# Minibinder edits against Virginiamycin B lyase

The target is Virginiamycin B lyase; the sequence used may be one domain of it.

Target sequence: MNEINESYDTDSVREFTVSDADAGPYALAEGPDGALWFTLVHRGAVARRDPDDGRVTVHPVGDGPTVIAPGPDGALWFTEYRAHRIGRITPEGHYASFAPLTPEGGPFGITAGPDGAMWFTLSSADRVGRVTMDGEVTEHPAPGAFPSALTAGPDGALWCTLNQGNAIGRLTPDGHGTAYPLPTPGAAPVGIAAGPDGALWFTEIGAGRIGRITVTGDLTEYPLSDPAARPHAVTAGPNGALWFTEWGSGRVGRITVDGRVTSYPLSRTDCEPHGIAVHDGALWCALETGSLARIQVPA

Starting minibinder: MRENWRLLETVERRGRVYRIYYDPENRDPSRPPGFAVEEEGRVVLYYVDGKFRLEEPPVMTDLLLLMAIVRELDRKLR

Predicted structure:
């Protein structure tokens, strides 16, 4: 039985060492097995943290595994950004990969869609792809440049950030795309998630803002107190708020649906938090420096 | 890297070193002044005529930072 490594602990934040400093924990998700799965972006691996004893098991995969999400088939699906493929791993460790139609497209974001398939972005190719549980791939033009994160919206469409298009994209499952330009120049949106209020919430990594867009296209932007915060990933948390990583400042932020922001320091300002997910009643984020951080959610 | 490209900036990210080069003379007649970013002599991306062309891009957040820096450098040089 392996011992759990803990390298930082405060009243609301605990950090757990899960890799050497060069492996690069990047994104994470709770798997169908109740474990926390995360990518090691610099090591060509995905890892599983056991929910009972915290033991970490490492699985080699393709180069540059980046975003990871559970699929409707009971597996974990992830993008292999540098290998230019879509990976899939079962809780038992059985790995497979799938080629997009566009070669070398730089797959980055991935999510389960409303139609029972996995949807992903090809950021370098300005496309959005779809892979069925049987491995069948289709692709559509993205509604703007450099699609990054994507998520299913409550309206049955896929919503994505268009980092270089400086817009939020909406794509129906049959491929009809719409772009909503952002009012802030250089916002450079990256993370996006459906919020408890029926809107889509996104990070503006370039402008130090959190944005909100309704399914009808109404935009609101909320500045963070540190314009260099570089917010990266965002997720809906328990208790009706959105939680996001501040990659530039080494913090985790929380925003209520009425726009009130609270921020939590991590162990170091340079710990580089990226992905964030709910697991076991808490928020967890991946620190590129070799740890996962667990943030206790206030009542 | 082409002979006429001059080093404008070095960016270090957790031991990964990126060098941002610029050709102010625009010796490619099809486009305005160009930028190249290299990691250990390997071209990561080009920025020419307001568009990025990705070669062997790094991890996504390094890439997003480099694109932001290049856009800012372009704005200052214009």
């Amino acid at each position: 039985m392996n011992e759990i490594n803990e390298s930082y602990d405060t009243d609301s934040v605990r950090e757990f060492t899960v890799s050497d400093a060069d492996a690069g924990p990047y994104a994470l998700a709770e798997g169908p097995d109740g474990a926390l799965w995360f990518t090691l972006v610099h090591r060509g691996a995905v890892a599983r943290r056991d929910p009972d004893d915290g033991r970490v098991t490492v699985h080699p995969v393709g180069d540059g595994p980046t975003v990871i999400a559970p699929g409707p088939d009971g597996a974990l699906w992830f993008t292999e950004y540098r290998a230019h493929r879509i990976g899939r791993i079962t809780p038992e460790g059985h790995y497979a990969s799938f080629a997009p139609l566009t070669p070398e497209g730089g797959p980055f974001g991935i999510t389960a869609g409303p139609d029972g398939a996995m949807w992903f972005t090809l950021s370098s190719a300005d496309r959005v792809g779809r892979v069925t549980m049987d491995g069948e791939v289709t692709e559509h033009p993205a509604p703007g440049a450099f699609p990054s994160a994507l998520t299913a919206g409550p309206d049955g469409a896929l919503w994505c950030t268009l980092n270089q298009g400086n817009a939020i994209g909406r794509l129906t499952p049959d491929g009809h795309g719409t772009a909503y330009p952002l009012p802030t120049p250089g916002a450079a949106p990256v993370g996006i998630a459906a919020g408890p209020d029926g809107a889509l919430w996104f990070t503006e990594i370039g402008a130090g803002r959190i944005g909100r867009i309704t399914v009808t296209g109404d935009l609101t932007e909320y500045p963070l107190s540190d314009p260099a915060a570089r917010p990266h990933a965002v997720t809906a948390g328990p208790n009706g708020a959105l939680w996001f990583t501040e990659w530039g400042s080494g913090r985790v932020g929380r925003i209520t649906v009425d726009g009130r922001v609270t921020s939590y320091p991590l162990s170091r300002t340079d710990c580089e938090p990226h992905g964030i997910a709910v697991h076991d009643g808490a928020l967890w984020c991946a620190l590129e420096t070799g740890s996962l951080a667990r943030i206790q959610v206030p009542a | 890297m082409r002979e006429n490209w001059r080093l404008l900036e070095t960016v270090e990210r957790r031991g990964r070193v990126y060098r941002i080069y610029y050709d102010p003379e625009n010796r490619d007649p099809s486009r305005p002044p160009g930028f190249a970013v290299e990691e250990e002599g390997r071209v990561v991306l080009y920025y020419v005529d307001g568009k990025f062309r990705l070669e062997e891009p790094p991890v996504m957040t390094d890439l997003l930072l480099l694109m932001a820096i290049v856009r800012e450098l372009d704005r200052k040089l214009r």

Everything said here about structure and binding comes from computed predictions, not from laboratory measurement.

## 1. L54M

The first variant was built on the starting design, which served as the current lead. The edit, L54M, was in strand 5 of the binder, where L54 rested against the target's S124.

The variant came out ahead in the prediction and became the current lead. M54 kept its contact with S124 and added one with the target's F146. The likely reason is that methionine's longer, unbranched side chain could reach the aromatic ring while staying nonpolar. Other parts of the interface moved too: binder R13 gained a salt bridge with target E288, while V59 and T61 of the binder lost contacts with target Y26.

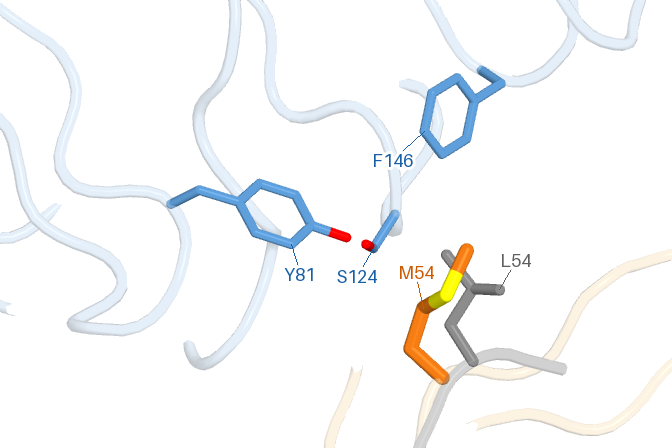
Close-up of L54M, with the old side chain in gray, the new one in orange and target residues Y81, S124 and F146 in blue. These views use one predicted model apiece and draw its polar contacts as dashes; the text goes by what most predictions agree on, which may be fewer bonds.

## 2. L65F

L65 sits in helix 1 of the binder. In the current lead its side chain lay against the target's W247. The edit L65F swapped one nonpolar side chain for a larger, aromatic one.

The calculation disfavored this variant, so L65 was kept. F65 still met W247 and also touched the target's R230. On paper that is more contact, not less, so the contacts do not explain the result. The extra bulk may have fitted poorly, but this is only a guess.

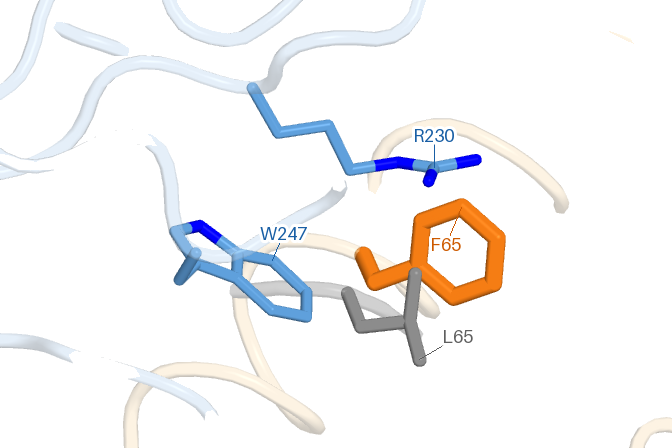
Close-up of L65F with target residues R230 and W247.

## 3. R14K

R14 is in the loop that follows the binder's first strand. In the current lead it made contact with the target's T289. The edit R14K kept the positive charge but changed the group that carries it.

The variant was a poorer predicted binder than the current lead, which stayed in place. K14 let go of T289 and turned to the target's D270, forming a salt bridge with its side chain and a hydrogen bond to its backbone. It also touched target E272. Its charge lay close to that of target R268, and this repulsion is one possible cost. Even so, the contacts leave the lower rank largely unexplained.

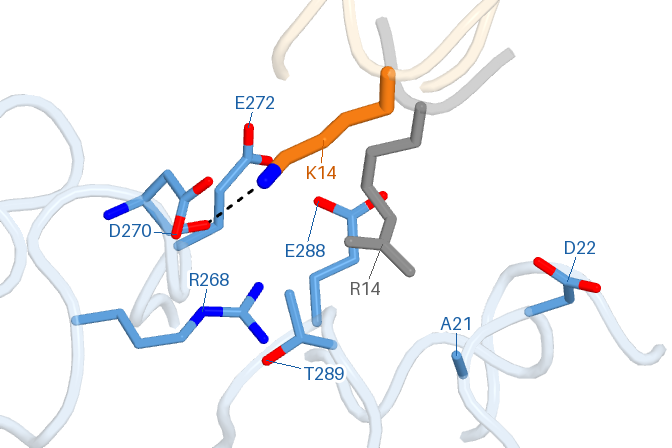
Close-up of R14K with target residues including R268, D270, E272, E288 and T289.

## 4. R14F

The same loop position was edited again, this time to an uncharged aromatic residue: R14F. The starting point was once more the R14 of the current lead, in contact with target T289.

In the prediction this variant came out far behind, and R14 was retained. F14 lay against D270 and E272 of the target, two acidic residues. A phenylalanine cannot pair with their negative charges, which probably made it a poor match for this patch. The damage was not confined to the loop: binder R13 lost its salt bridge with target E288, and binder F52 lost its contact with target Q164.

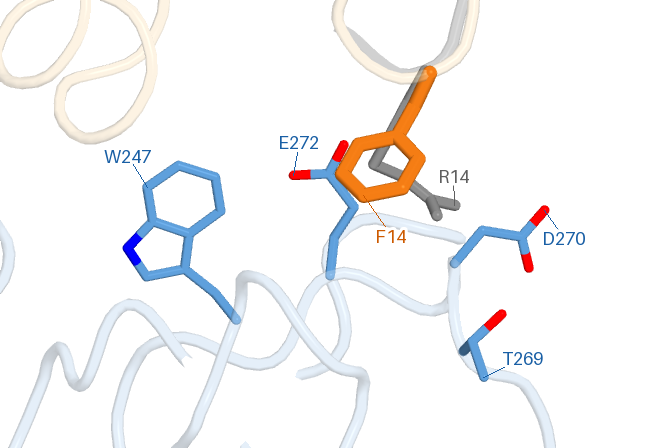
Close-up of R14F, the old binder laid onto the new pose, with target residues W247, T269, D270 and E272.

## 5. F52R

F52 is in strand 5 of the binder, where its ring lay against the target's Q164. The edit F52R replaced that ring with a long, positively charged side chain.

Strongly disfavored by the calculation, the variant was dropped and F52 stayed. R52 did find a partner, forming a salt bridge with the target's D126, and it also touched target F146. Meanwhile the neighboring M54 of the binder lost its own contact with F146. The new charge pair apparently did not make up for the nonpolar surface given up.

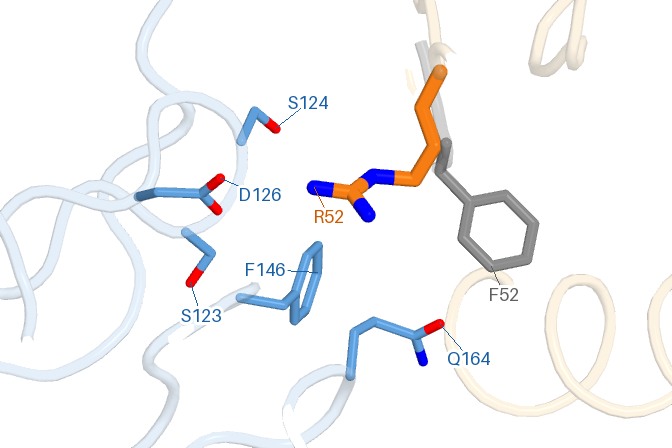
Close-up of F52R with target residues S123, S124, D126, F146 and Q164.

## 6. M60R

M60, in helix 1 of the binder, had the widest set of contacts of any position edited so far: Y26, T66, Y81, F108 and F146 of the target, four of them aromatic. The edit M60R put a long, charged side chain there.

This was a much poorer predicted binder, and the current lead was unchanged. The whole binder shifted in the model, and R60 ended up only grazing the target's E272 and E288. All five of the old contacts were gone. A positive charge was probably a bad fit for such nonpolar, aromatic surroundings. Binder R13 also lost its salt bridge with E288, although two other salt bridges formed, from R16 to target E272 and from E56 to target R82.

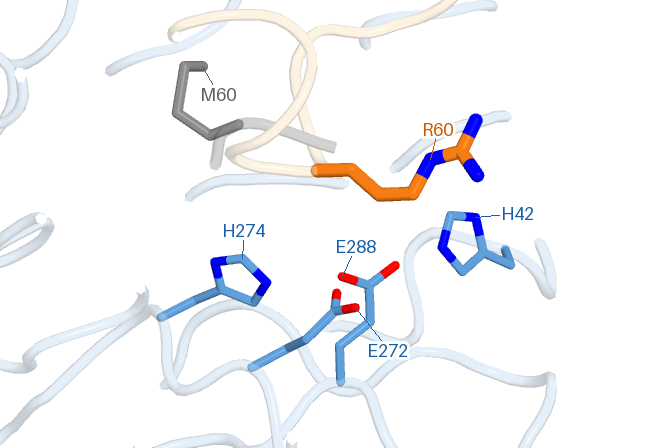
Close-up of M60R, the old binder laid onto the new pose, with target residues H42, E272, H274 and E288.

## 7. M60N

The next edit returned to the same helix position with a shorter, uncharged polar residue, M60N. As before, the methionine being replaced touched Y26, T66, Y81, F108 and F146 of the target.

The variant fell far behind the current lead in the prediction, and M60 was kept. The model did not settle on a reliable placement for the binder, so no contacts can be read for N60. A likely cause is that asparagine is both smaller and more polar than the methionine those aromatic residues had surrounded.

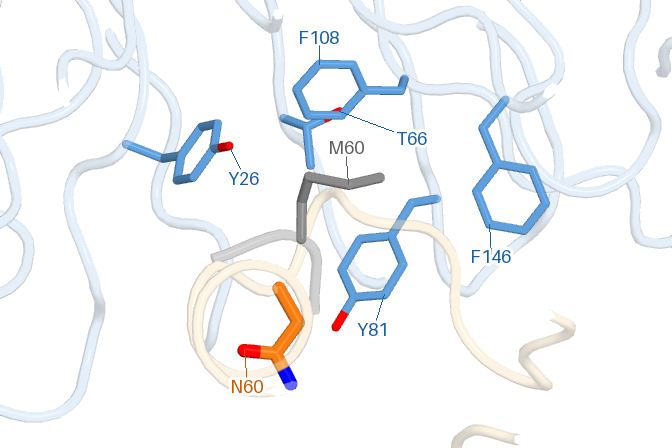
Close-up of M60N with target residues Y26, T66, Y81, F108 and F146.

## 8. R13E

R13 lies in the binder's first strand. In the current lead it rested on the target's W247 and formed salt bridges with two target acids, E272 and E288. The edit R13E reversed its charge.

The calculation heavily disfavored the variant, and R13 remained. Both salt bridges disappeared, and E13 was left close to E272, negative beside negative. Repulsion in place of attraction is the probable reason.

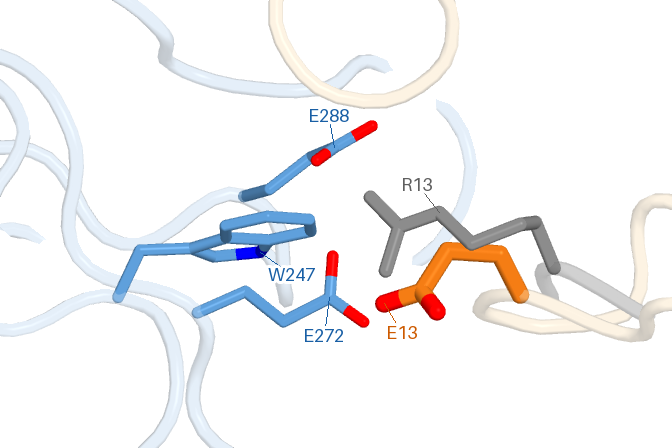
Close-up of R13E with target residues W247, E272 and E288.

## 9. R13L

A second edit at this strand position, R13L, removed the charge but kept a fairly large nonpolar side chain. It too replaced an arginine that met W247 and was paired with E272 and E288 of the target.

The variant came out behind in the prediction, though not by the wide margin of R13E, and it was not carried forward. L13 made no lasting contact with the target. The neighboring R14 of the binder moved over to W247 and formed hydrogen bonds to the backbone of W247 and G248. However, R16 of the binder lost its salt bridge with E288. Leucine cannot pair with the two acids, which probably accounts for much of the loss.

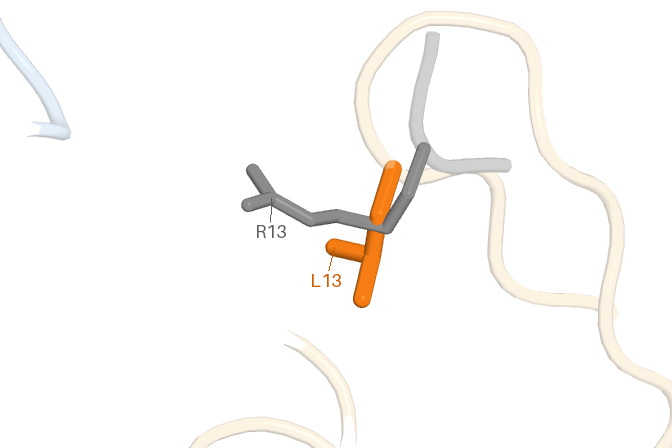
Close-up of R13L, the old binder laid onto the new pose, with no target residue close enough to be drawn.

## 10. M60E

Helix position 60 was edited once more, to a negatively charged residue: M60E. The methionine still had its five target contacts, Y26, T66, Y81, F108 and F146.

This variant was a poorer predicted binder than the current lead, so M60 stayed, but the drop was smaller than with M60R or M60N. E60 formed hydrogen bonds with Y26 and H232 of the target and kept some contact with Y26 and F108. It lost T66, Y81 and F146. Those hydrogen bonds may have softened the cost of losing nonpolar contact without covering it.

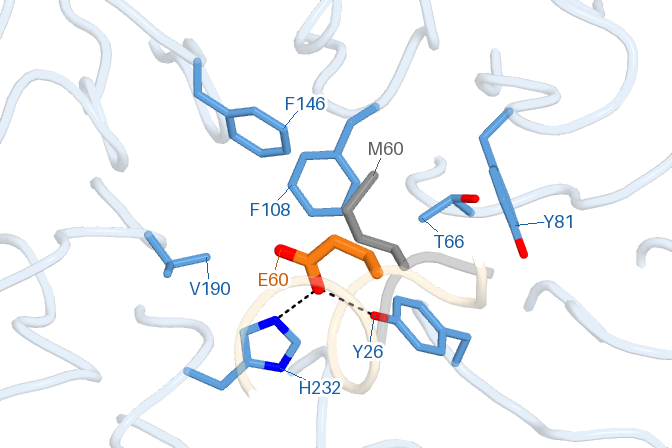
Close-up of M60E with target residues including Y26, Y81, F108, F146 and H232.

## 11. T61L

T61 is the next residue along helix 1. In the current lead it touched Y26, H274 and E288 of the target and formed a hydrogen bond with E288. The edit T61L made the side chain larger and wholly nonpolar.

Disfavored by the calculation, the variant was set aside. L61 held on to H274 and gained W247, but lost Y26 and E288. Leucine has no polar group to offer a glutamate, so the missing hydrogen bond is a plausible reason.

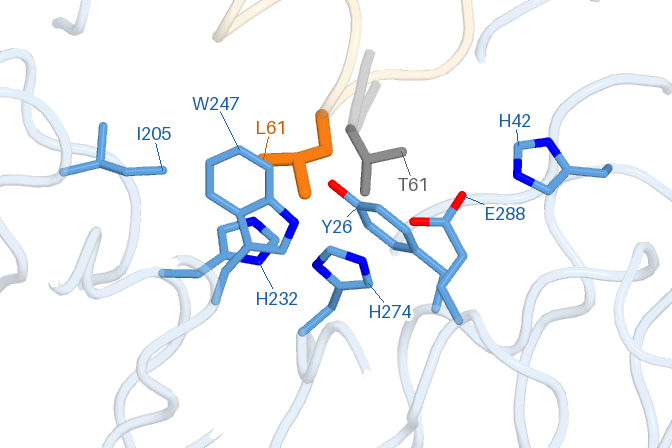
Close-up of T61L with target residues including Y26, W247, H274 and E288.

## 12. M67L

Further along helix 1, M67 of the binder touched the target's F146 and Q164. The edit M67L exchanged one nonpolar side chain for another of similar size.

The variant came out behind in the prediction, and the methionine was kept. L67 touched the same two target residues, so its own contacts give no explanation. Elsewhere, binder R13 lost its salt bridge with target E288 and binder M60 lost its contact with target Y81, which may have contributed. Against that, V59 and T61 of the binder regained contacts with target Y26.

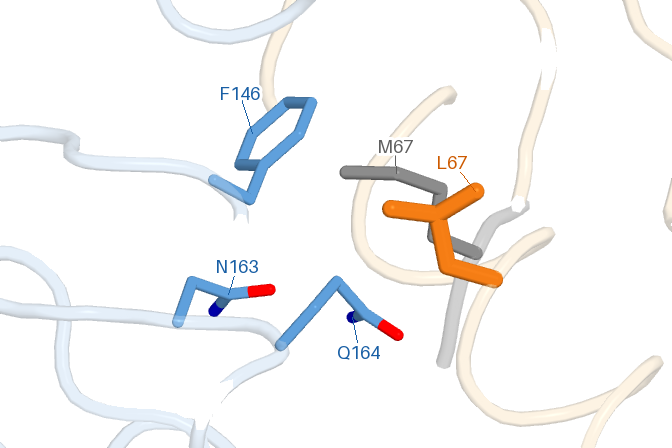
Close-up of M67L with target residues F146, N163 and Q164.

## 13. T61S

This edit returned to helix position 61. T61S kept the hydroxyl group and removed a methyl. The threonine still touched Y26, H274 and E288 of the target, with its hydrogen bond to E288.

The variant was favored by the calculation and became the current lead. S61 preserved the hydrogen bond with E288 and the contact with Y26, but no longer reached H274. Keeping the hydroxyl fits the result, whereas the contacts do not show why losing the methyl should help. Several were in fact lost elsewhere, including the salt bridge between binder R16 and target E288.

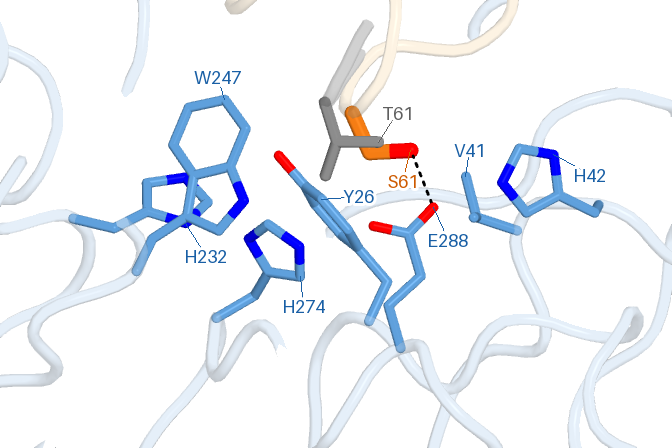
Close-up of T61S with target residues including Y26, W247, H274 and E288.

## 14. L63S

L63, also in helix 1, touched the target's Y81 and F146. The edit L63S replaced it with a small polar residue, on top of L54M and T61S.

The result was a better predicted binder, and L63S joined the current lead. S63 itself kept only a faint contact with Y81. Elsewhere, binder S61 gained contact with target W247, and binder R14 formed a hydrogen bond to the backbone of target D270, though it also came close to the like-charged R268. These shifts may have helped, but the contacts do not settle why losing the leucine was favorable.

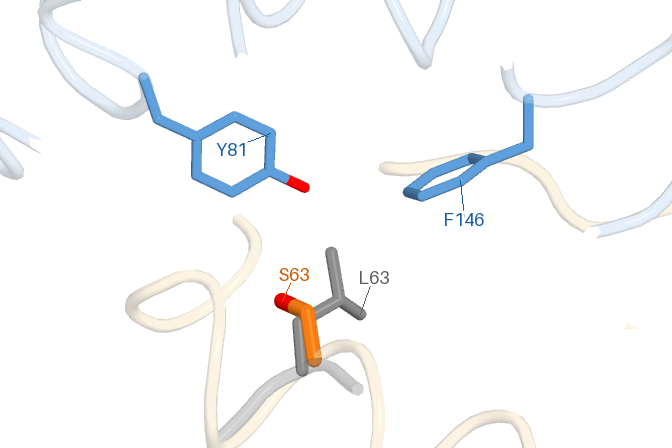
Close-up of L63S with target residues Y81 and F146.

## 15. R13A

The edit R13A cut the strand 1 arginine back to a small nonpolar residue. In the current lead R13 formed salt bridges with E272 and E288 of the target.

The variant came out far behind in the prediction, and R13 was kept. A13 had no lasting contact with the target. Nearby, binder R14 lost its salt bridge with E272 and its hydrogen bond to the backbone of D270. The loss of positive charge facing two acids is the likely reason.

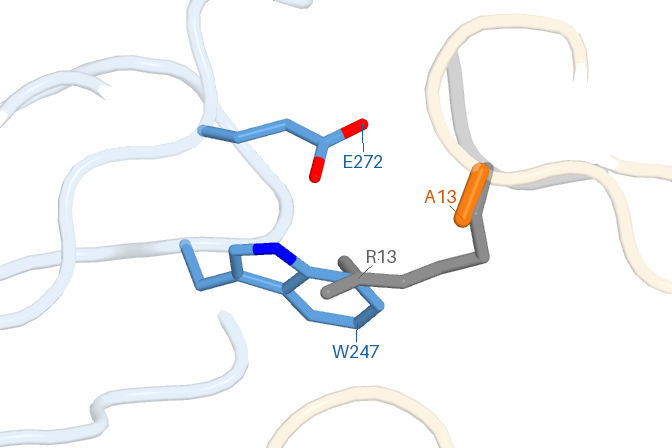
Close-up of R13A, the old binder laid onto the new pose, with target residues W247 and E272.

## Final design

The overall best was the current lead after L63S, carrying L54M, T61S and L63S. It was predicted to be a far better binder than the starting design, with a confidently modelled interface.

Final minibinder: MRENWRLLETVERRGRVYRIYYDPENRDPSRPPGFAVEEEGRVVLYYVDGKFRMEEPPVMSDSLLLMAIVRELDRKLR

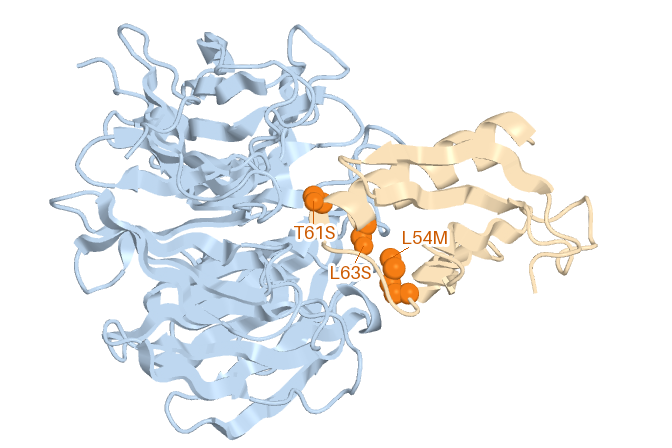
The whole final complex, with the target in pale blue, the binder in pale orange and the side chains that differ from the start as orange spheres.

## What this target wants from a binder

The predictions favor a positive charge at binder position 13, facing the target's E272 and E288. Reversing or removing it always cost rank. At position 14, near D270 and E272, arginine was preferred. Lysine lost less than phenylalanine, so charge seems to matter there, but it is not the whole story.

Position 60 calls for a flexible nonpolar side chain among Y26, T66, Y81, F108 and F146. Arginine, asparagine and glutamate were all worse there, glutamate least so. Position 52 favored an aromatic ring over arginine, even though the arginine found an acidic partner.

Position 61 suits a small residue with a hydroxyl that can bond to E288, with serine ahead of threonine and leucine behind both. Methionine was preferred to leucine at positions 54 and 67, both near F146, though at 67 the contacts do not show why. Leucine was preferred to phenylalanine at 65, beside W247. Serine beat leucine at 63, so not every nonpolar contact earns its place, and the cause there remains open.

The things to avoid are negative charge near E272 and E288, polar or charged groups in place of M60, and added bulk beside W247 at position 65. Gaining a contact was no guarantee of a better prediction: L65F, R14K and F52R all gained some and still ranked lower.